Mutational analysis of a nanobody designed against a bacterial YlxR family protein

Target, a bacterial YlxR family protein: MKTGRKKPGHIPERTCIGCNGKFAKSTLVRFVLTKDENLLADPLQSKPGRGVYLCKKMSCTEQAVKRKRLNRAFRRNLRDEVYNELMKAVKSYE

Starting nanobody, numbered sequentially along the chain: QVQLQESGGGLVQAGGSLRLSCAASGRSFDIYSMGWFRKAPGKEREFVAAISGNGRKTYYADSVKGRFAFSRDNAKNTVYLQMNSLKPEDTAVYYCVAGISFLGIDTEEDLYDYWGQGTQVTVSS

Modelled complex:
């Protein structure tokens, strides 16, 4: 007996804030902000709130850091420490 | 990625103390914000305490503030919850939790991806 159903043809896409490309959501890493406005990784892509997405490539993270792309995405003036944390967190997906 | 194992639970009289430990296996322990939640019979699971990955921020539920102290030892990949002045109301299964956040903390259980199996704390009157 089958207990699940697939929805063929529906592939949600999101924009990587590093390269601005659109990709299947499942190929990207997601981040949200904690209550105290620091990064929290969302490996299951299930956490509530505003999120940002990045390709798993470090070059996309480096571009987001260089261009301060989190500030616009989260509508906050985030500290340099938060951007350094982004680089640490993306490496943890390796 | 990270596996969590709690220890230090047990039976204690009201007014007593226990120290819970949570050992993490895996790499990069210092990137994990750590926390404790508890589940008492007939109650919803509730936040107890959180500590940031760098150890510089801690936050406590009002019901335990001043009685519990949360600390981390990154050299041993372990966090500790020192529980003093225990009350029967502290009786619960205590769960160690982790999320990837070097700087941040949070009180919402949905924000923690990794959970231990829990350790029972029973405080007799």
């Amino acid at each position: 007996m089958k207990t699940g159903r697939k929805k063929p043809g529906h592939i949600p896409e999101r924009t990587c804030i590093g390269c601005n490309g659109k990709f299947a959501k499942s190929t990207l890493v997601r981040f949200v902000l904690t209550k105290d406005e620091n990064l929290l990784a969302d490996p299951l892509q299930s956490k509530p709130g505003r999120g940002v997405y990045l390709c798993k490539k470090m070059s996309c993270t480096e571009q987001a850091v260089k261009r301060k792309r989190l500030n616009r995405a989260f509508r906050r003036n985030l500290r340099d420490e938060v951007y350094n944390e982004l680089m640490k967190a993306v490496k943890s997906y390796e | 990625q990270v596996q969590l194992q709690e220890s230090g639970g047990g039976l204690v009289q009201a007014g007593g103390s226990l120290r819970l430990s949570c050992a993490a296996s895996g790499r990069s322990f210092d990137i994990y914000s750590m926390g404790w939640f508890r589940k008492a019979p007939g109650k919803e699971r509730e936040f107890v305490a959180a500590i940031s990955g760098n150890g510089r921020k801690t936050y406590y539920a009002d019901s335990v503030k001043g009685r519990f102290a949360f600390s981390r030892d990154n050299a041993k990949n372990t966090v500790y919850l020192q529980m003093n002045s225990l009350k029967p109301e502290d009786t619960a299964v205590y769960y160690c939790v982790a999320g990837i956040s070097f700087l941040g903390i949070d009180t919402e259980e949905d924000l923690y991806d990794y959970w231990g199996q829990g350790t029972q704390v029973t405080v007799s009157s």

All structures and outcomes here are computed predictions, untested by experiment.

Mutant 1. Gly99→Val/Ser101→Ala alters the binder's CDR3 loop, where Gly99 grazes target Leu40, and Ser101 packs against Leu40 and hydrogen-bonds to the target's Leu39 backbone. The pair appears to boost predicted binding greatly, and the mutant becomes the incumbent, the design on which further mutations are made. Both new side chains make only light contact, but the pose shifts: binder Phe102 reaches target Phe31 and forms a backbone hydrogen bond with Leu39. This reseating probably explains the gain.

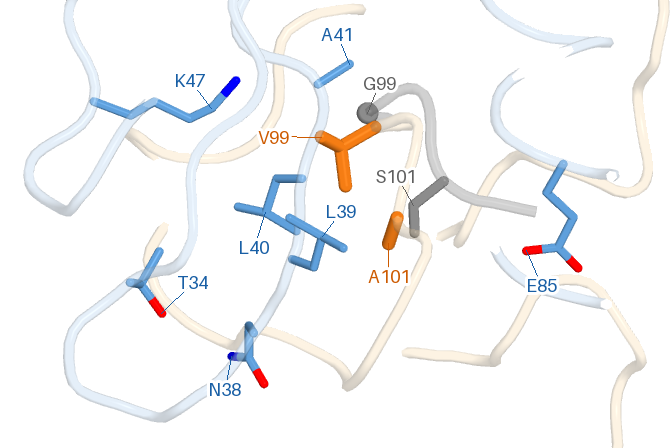
Ser101→Ala and Gly99→Val near target Leu39, Leu40 and Ala41, with old side chains gray, new ones orange and target residues blue. Dashes in these pictures mark polar contacts in a single prediction; the text follows the consensus of the predictions, so the two can differ.

Mutant 2. Phe102→Leu/Gly104→Ile/Leu111→Tyr/Tyr114→Phe replaces a ring lodged among target Phe31, Leu39 and Leu86, a leucine against Leu40 and Lys47, and two marginal contacts. Predicted affinity falls sharply. No reliable pose emerges, so contacts cannot identify the cause.

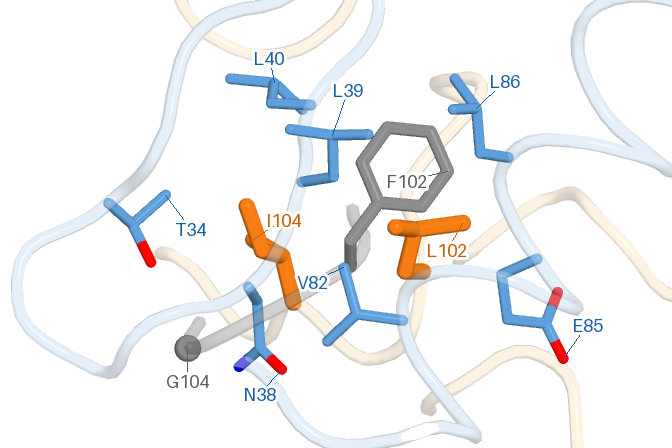
Phe102→Leu and Gly104→Ile with target Asn38, Leu39 and Leu86.

Mutant 3. Ile31→Val/Phe102→Leu trims a CDR1 residue lying on target Lys88 and Ala89, and the ring in the target's Phe31 pocket. The modelled interface becomes stronger, making this the incumbent. Binder Val31 retains Lys88, while Leu102 keeps the backbone bond and touches target Phe31, Leu39, Glu85 and Leu86. Leucine may fit this largely hydrophobic pocket more easily, although either mutation could be responsible.

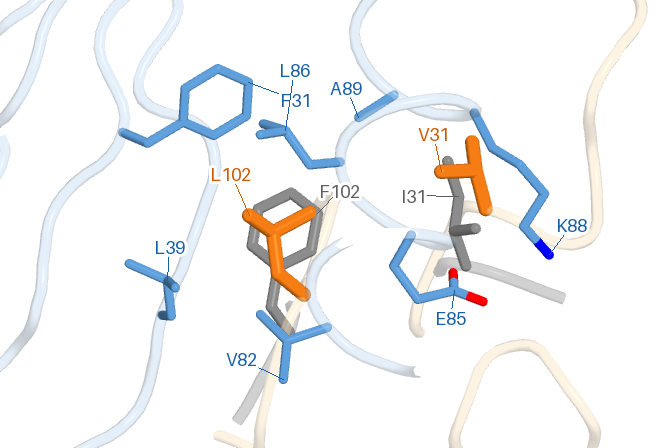
Phe102→Leu and Ile31→Val with target Phe31, Leu39 and Lys88.

Mutant 4. Gly53→Ala/Asn54→Ser/Asp106→Val/Glu108→Arg changes three residues without steady contacts, plus Asp106, which hydrogen-bonds to target Asn38 but sits near the like-charged Asp36. The mutant is predicted to outperform the incumbent and replaces it. Val106 rests against target Asn38 and Leu40, and Arg108 forms a salt bridge with Asp36. Exchanging repulsion for attraction is the likely benefit, since the two CDR2 positions remain off the interface.

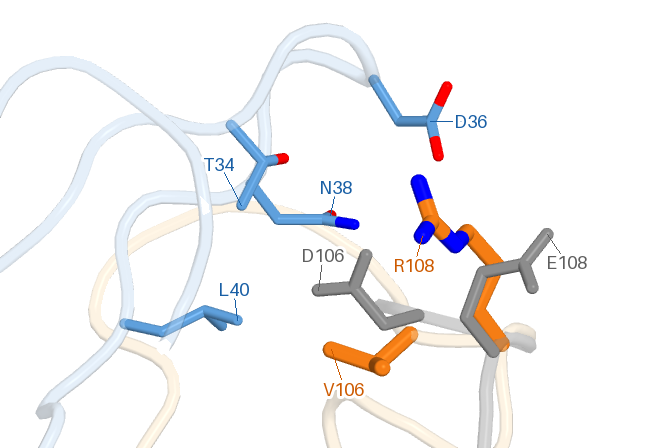
Asp106→Val and Glu108→Arg with target Asp36, Asn38 and Leu40.

Mutant 5. Ile100→Phe/Leu103→Phe enlarges two aliphatic residues, the first touching target Ala41 and Tyr93, the second Leu39 and Val82. This appears to compromise predicted binding. Both keep their backbone bonds, but Phe100 trades target Tyr93 for Lys88 and Ala89, while Phe103 adds Leu33 and Leu78. The rings may fit less well despite their wider reach.

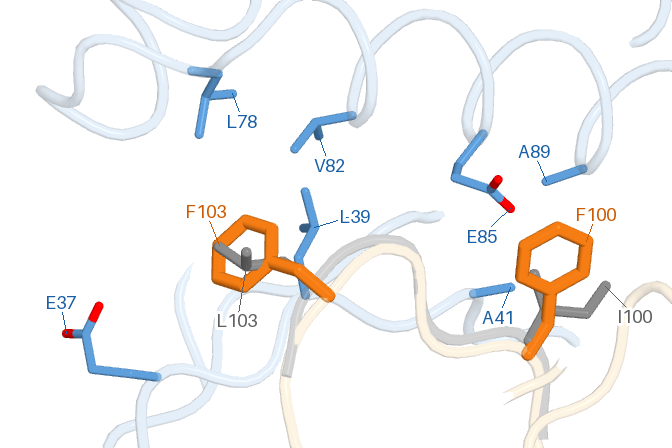
Ile100→Phe and Leu103→Phe with target Leu39, Ala41 and Val82.

Mutant 6. Ile100→Trp/Ile105→Asn alters residues whose backbones bond to target Ala41 and Asn38, respectively. Computed affinity drops steeply. The model finds no dependable pose; tryptophan may be too bulky beside Ala41, though the asparagine could also contribute.

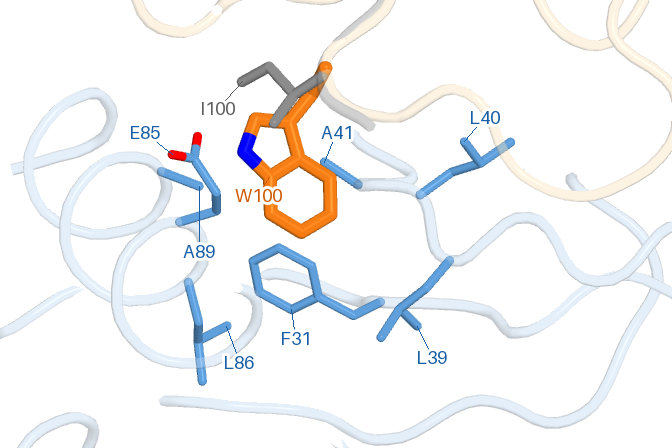
Ile100→Trp, overlaid on the incumbent's pose, with target Ala41 and Ala89.

Mutant 7. Val31→Gln/Ile100→Phe changes the valine against target Lys88 and the isoleucine against Ala41 and Tyr93. The interface is expected to become much weaker. Gln31 bonds to the target's Lys88 backbone, Phe100 again lacks Tyr93, and binder Leu103 loses its hold on Leu39. Together with mutant 5, this suggests that a ring suits position 100 poorly.

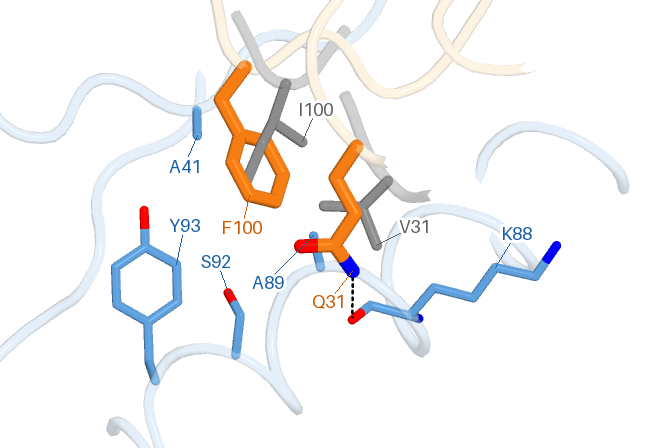
Ile100→Phe and Val31→Gln with target Ala41, Lys88 and Tyr93.

Mutant 8. Leu103→Arg/Gly104→Leu/Val106→Ala/Arg108→Leu rewrites a stretch that covers target Asn38, Leu39, Leu40 and Val82 and pairs with Asp36. The prediction is far worse than for the incumbent. No pose is trustworthy, but removing the salt bridge along with hydrophobic packing is a plausible cause.

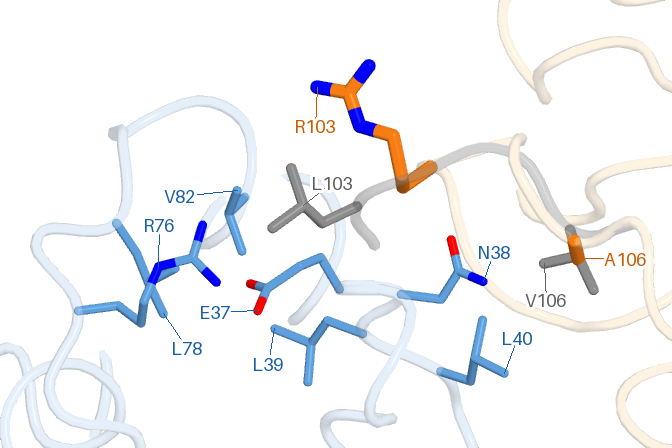
Leu103→Arg and Val106→Ala, overlaid on the incumbent's pose, with target Leu39, Leu40 and Val82.

Mutant 9. Leu102→Ala/Leu103→Val shortens the leucines covering target Phe31, Leu39, Val82 and Leu86. The pair appears to compromise modelled binding severely. Ala102 no longer reaches Phe31 or Leu86, Val103 leaves Leu39, and binder Arg108 loses its salt bridge. An underfilled pocket probably lets the loop slip.

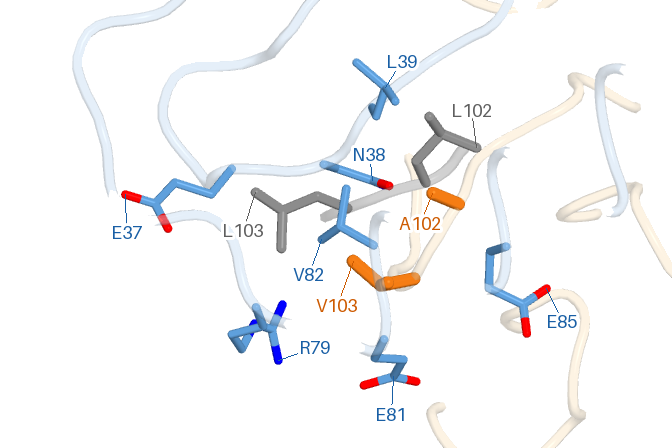
Leu102→Ala and Leu103→Val with target Asn38, Leu39 and Val82.

Mutant 10. Ala101→Phe/Leu102→Phe/Ile105→His/Asp113→Tyr puts rings at three positions along target Asn38 to Leu40, and in place of the aspartate paired with Lys47. Predicted affinity goes far down. No convincing pose results, so crowding and the loss of the charge pair remain only possible explanations.

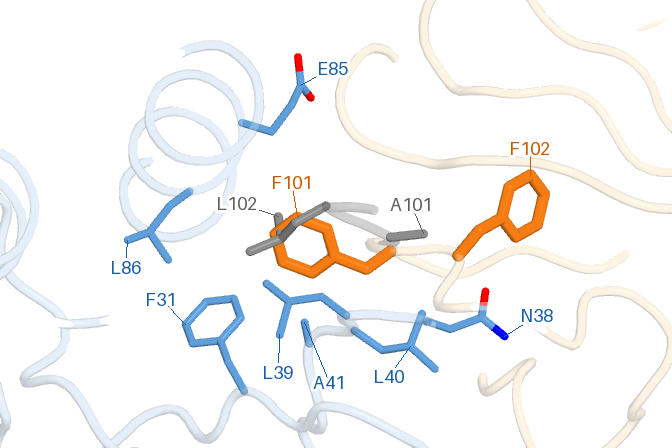
Leu102→Phe and Ala101→Phe, overlaid on the incumbent's pose, with target Phe31, Leu39 and Leu40.

Mutant 11. Arg27→His/Val31→Tyr alters CDR1, where Arg27 brushes target Lys91 and Glu94, and Val31 meets Lys88. The computed interface becomes weaker. Tyr31 keeps Lys88 and adds Ser92, while His27 has no stable partner. These small contact changes do not clearly explain the decline.

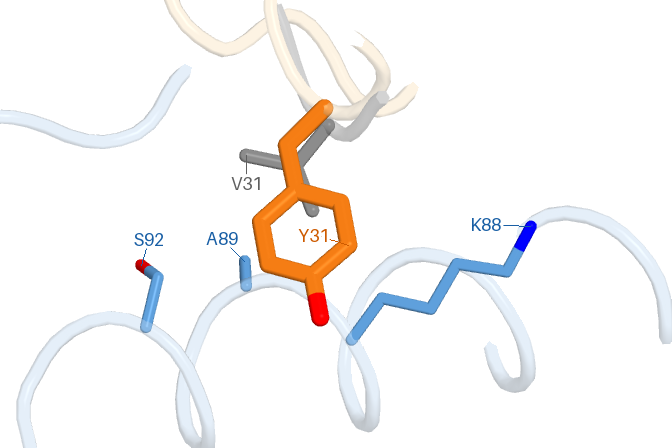
Val31→Tyr with target Lys88, Ala89 and Ser92.

Mutant 12. Ala101→Ser/Leu102→Phe restores two starting residues, replacing the alanine that skims target Leu39 and Leu40 and the pocket leucine. The mutant is predicted to be worse than the incumbent. Ser101 gains no hydrogen bond, and Phe102 spreads more widely, but binder Leu103 and Ile105 lose their backbone bonds to target Leu39 and Asn38. The ring may displace the adjoining loop.

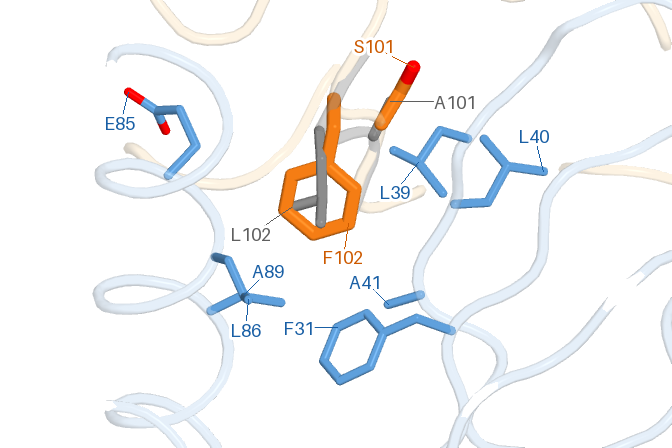
Leu102→Phe and Ala101→Ser with target Phe31, Leu39 and Leu40.

Mutant 13. Ser28→Arg/Val99→Tyr/Leu102→Phe/Leu111→Phe enlarges residues lying, respectively, on target Ser92, near Ala41, in the pocket, and across Thr34, Leu40 and Lys47. Predicted binding suffers greatly. Each adds contacts, including Tyr99 with target Leu40 and Phe111 with Pro48, yet binder Ile100 loses Tyr93 and Arg108 its bridge to Asp36. The combined bulk probably disturbs the fit.

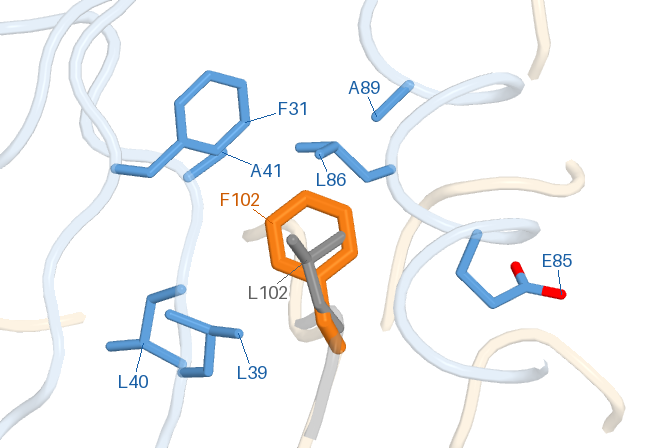
Leu102→Phe with target Phe31, Leu39 and Leu86.

Mutant 14. Ile105→Gln/Leu111→Trp changes a backbone partner of target Asn38 and the leucine across Thr34, Leu40 and Lys47. Expected affinity holds roughly steady, and the incumbent stays. Gln105 preserves the backbone bond, which needs no particular side chain. Trp111 hydrogen-bonds to target Asp36, perhaps offsetting the loss of binder Arg108's salt bridge.

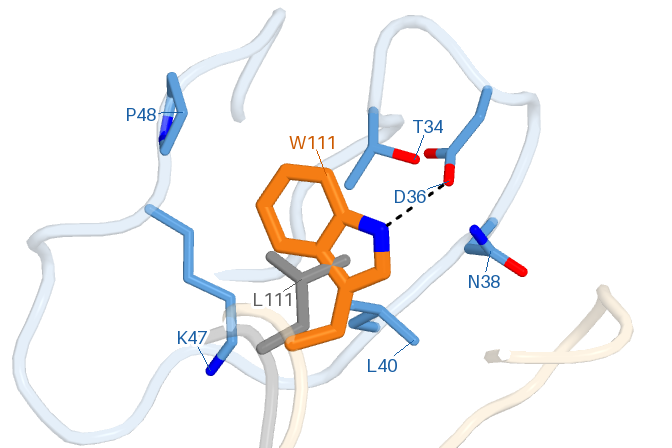
Leu111→Trp with target Thr34, Asp36 and Pro48.

Mutant 15. Leu103→Arg/Ile105→Val replaces the leucine on target Leu39 and Val82 and the isoleucine bonded to Asn38. The modelled interface is about as strong as before, and neither mutation is kept. Arg103 leaves Leu39 but still touches Val82 and forms a salt bridge with target Glu37, while Val105 only grazes Asn38. The new charge pair may compensate for the lost bonds.

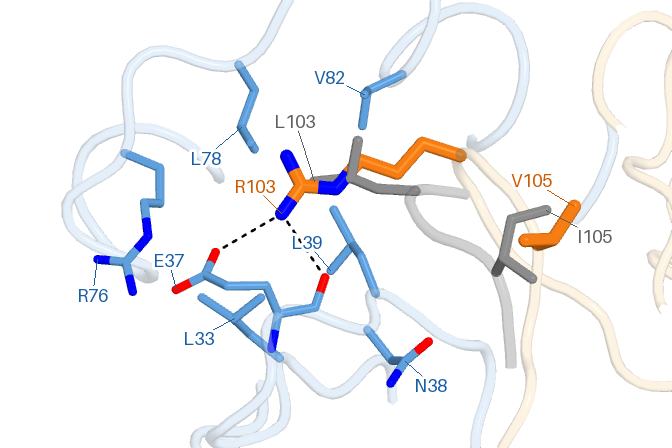
Leu103→Arg and Ile105→Val with target Glu37, Asn38 and Val82.

Mutant 16. Arg27→Ser/Ile100→Met/Leu102→Ile/Leu111→Lys alters a faint contact with target Glu94 and hydrophobic residues at Ala41, the pocket and Lys47. The prediction falls below the incumbent's. Met100 and Ile102 preserve their predecessors' contacts, but Ser27 has none and Lys111 loses target Lys47. Repulsion between the lysines may contribute.

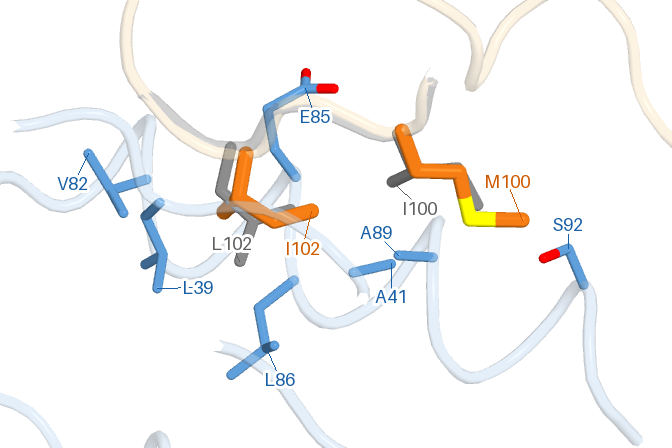
Leu102→Ile and Ile100→Met with target Leu39, Ala41 and Leu86.

Mutant 17. Leu102→Gly/Tyr114→Asp removes the pocket side chain and a tyrosine in light contact with target Pro43. The pair appears to impair computed binding. Gly102 makes only backbone bonds, Asp114 has no steady partner, and binder Leu103 moves from target Leu39 to Glu81 and Glu85. The vacated pocket is again the likely cost.

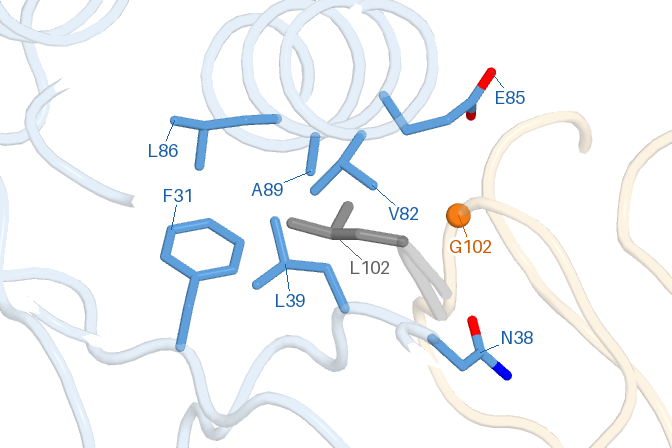
Leu102→Gly with target Phe31, Asn38 and Leu39.

Mutant 18. Ile100→Lys/Leu102→Phe replaces the isoleucine on target Ala41 and Tyr93 and the pocket leucine. Predicted affinity declines sharply. Lys100 keeps those partners and adds hydrogen bonds to target Ala89 and Ser92, while Phe102 occupies the pocket. Partly burying a charge may cost more than these bonds return, and the ring may add to the penalty.

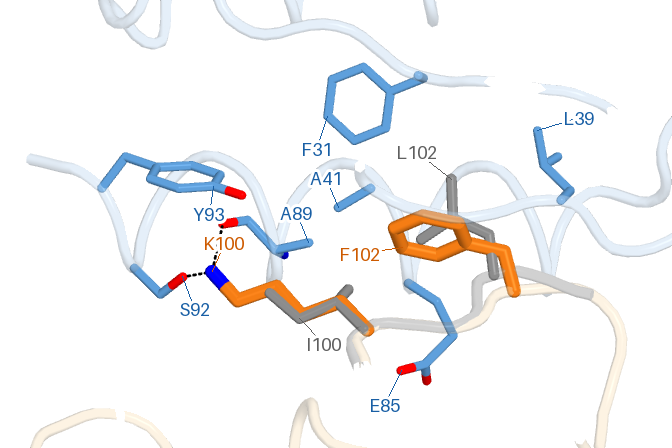
Leu102→Phe and Ile100→Lys with target Phe31, Ala41 and Tyr93.

Mutant 19. Gly104→Tyr/Asp113→Gln changes a glycine near target Glu37 and Asn38 and the aspartate that meets Pro43 and pairs with Lys47. The interface is predicted to weaken. Tyr104 lies against Glu37, Gln113 reduces the salt bridge to a hydrogen bond, and binder Leu103 and Ile105 lose backbone bonds. Both the charge and glycine's flexibility may matter.

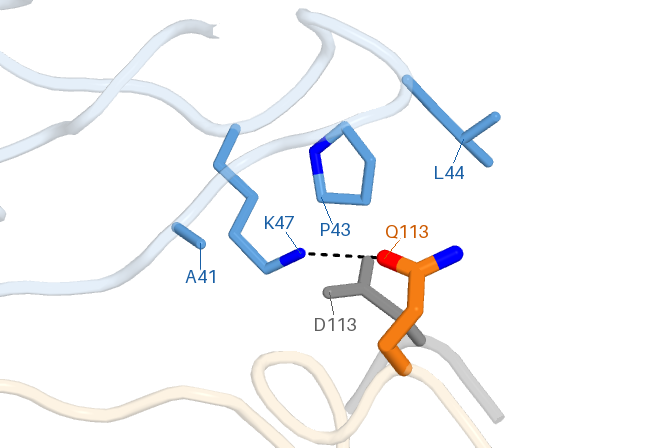
Asp113→Gln with target Pro43, Leu44 and Lys47.

The best design is mutant 4, which also carries the mutations of mutants 1 and 3. It is predicted to bind far better than the starting nanobody, with a confidently modelled interface.

Final sequence: QVQLQESGGGLVQAGGSLRLSCAASGRSFDVYSMGWFRKAPGKEREFVAAISASGRKTYYADSVKGRFAFSRDNAKNTVYLQMNSLKPEDTAVYYCVAVIALLGIVTREDLYDYWGQGTQVTVSS

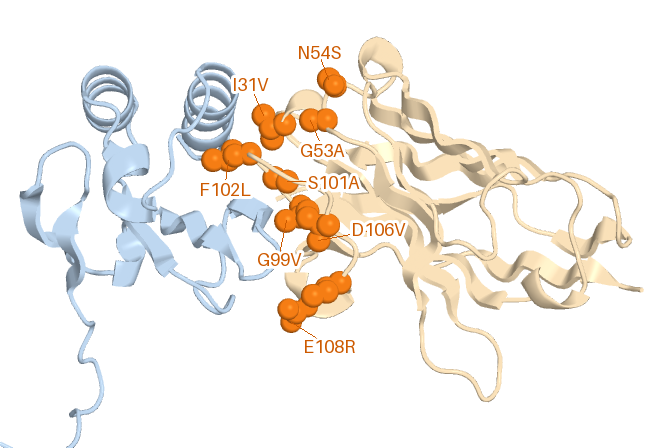
The final complex, with the target pale blue, the binder pale orange and side chains that differ from the start as orange spheres.

The predictions favor a CDR3 whose backbone bonds to target Asn38, Leu39 and Ala41, with medium-sized aliphatic side chains at binder positions 100, 102 and 103 packed between that strand and the neighboring helix. Binder Val106 and Leu111 cover target Leu40, while Arg108 and Asp113 complement target Asp36 and Lys47. In CDR1, Ser28 and Val31 add contacts with the helix. Small residues appear preferable at 101 and 104, whereas 105 tolerates some variation, and arginine at 103 or tryptophan at 111 can be accommodated near the target's acidic residues.

Because the mutations come in groups, individual preferences remain inferences. The predictions nevertheless disfavor a ring or positive charge at binder position 100, phenylalanine or a tiny residue at 102, like charges facing target Asp36 or Lys47, and added bulk that gains contacts at the expense of the loop's backbone bonds.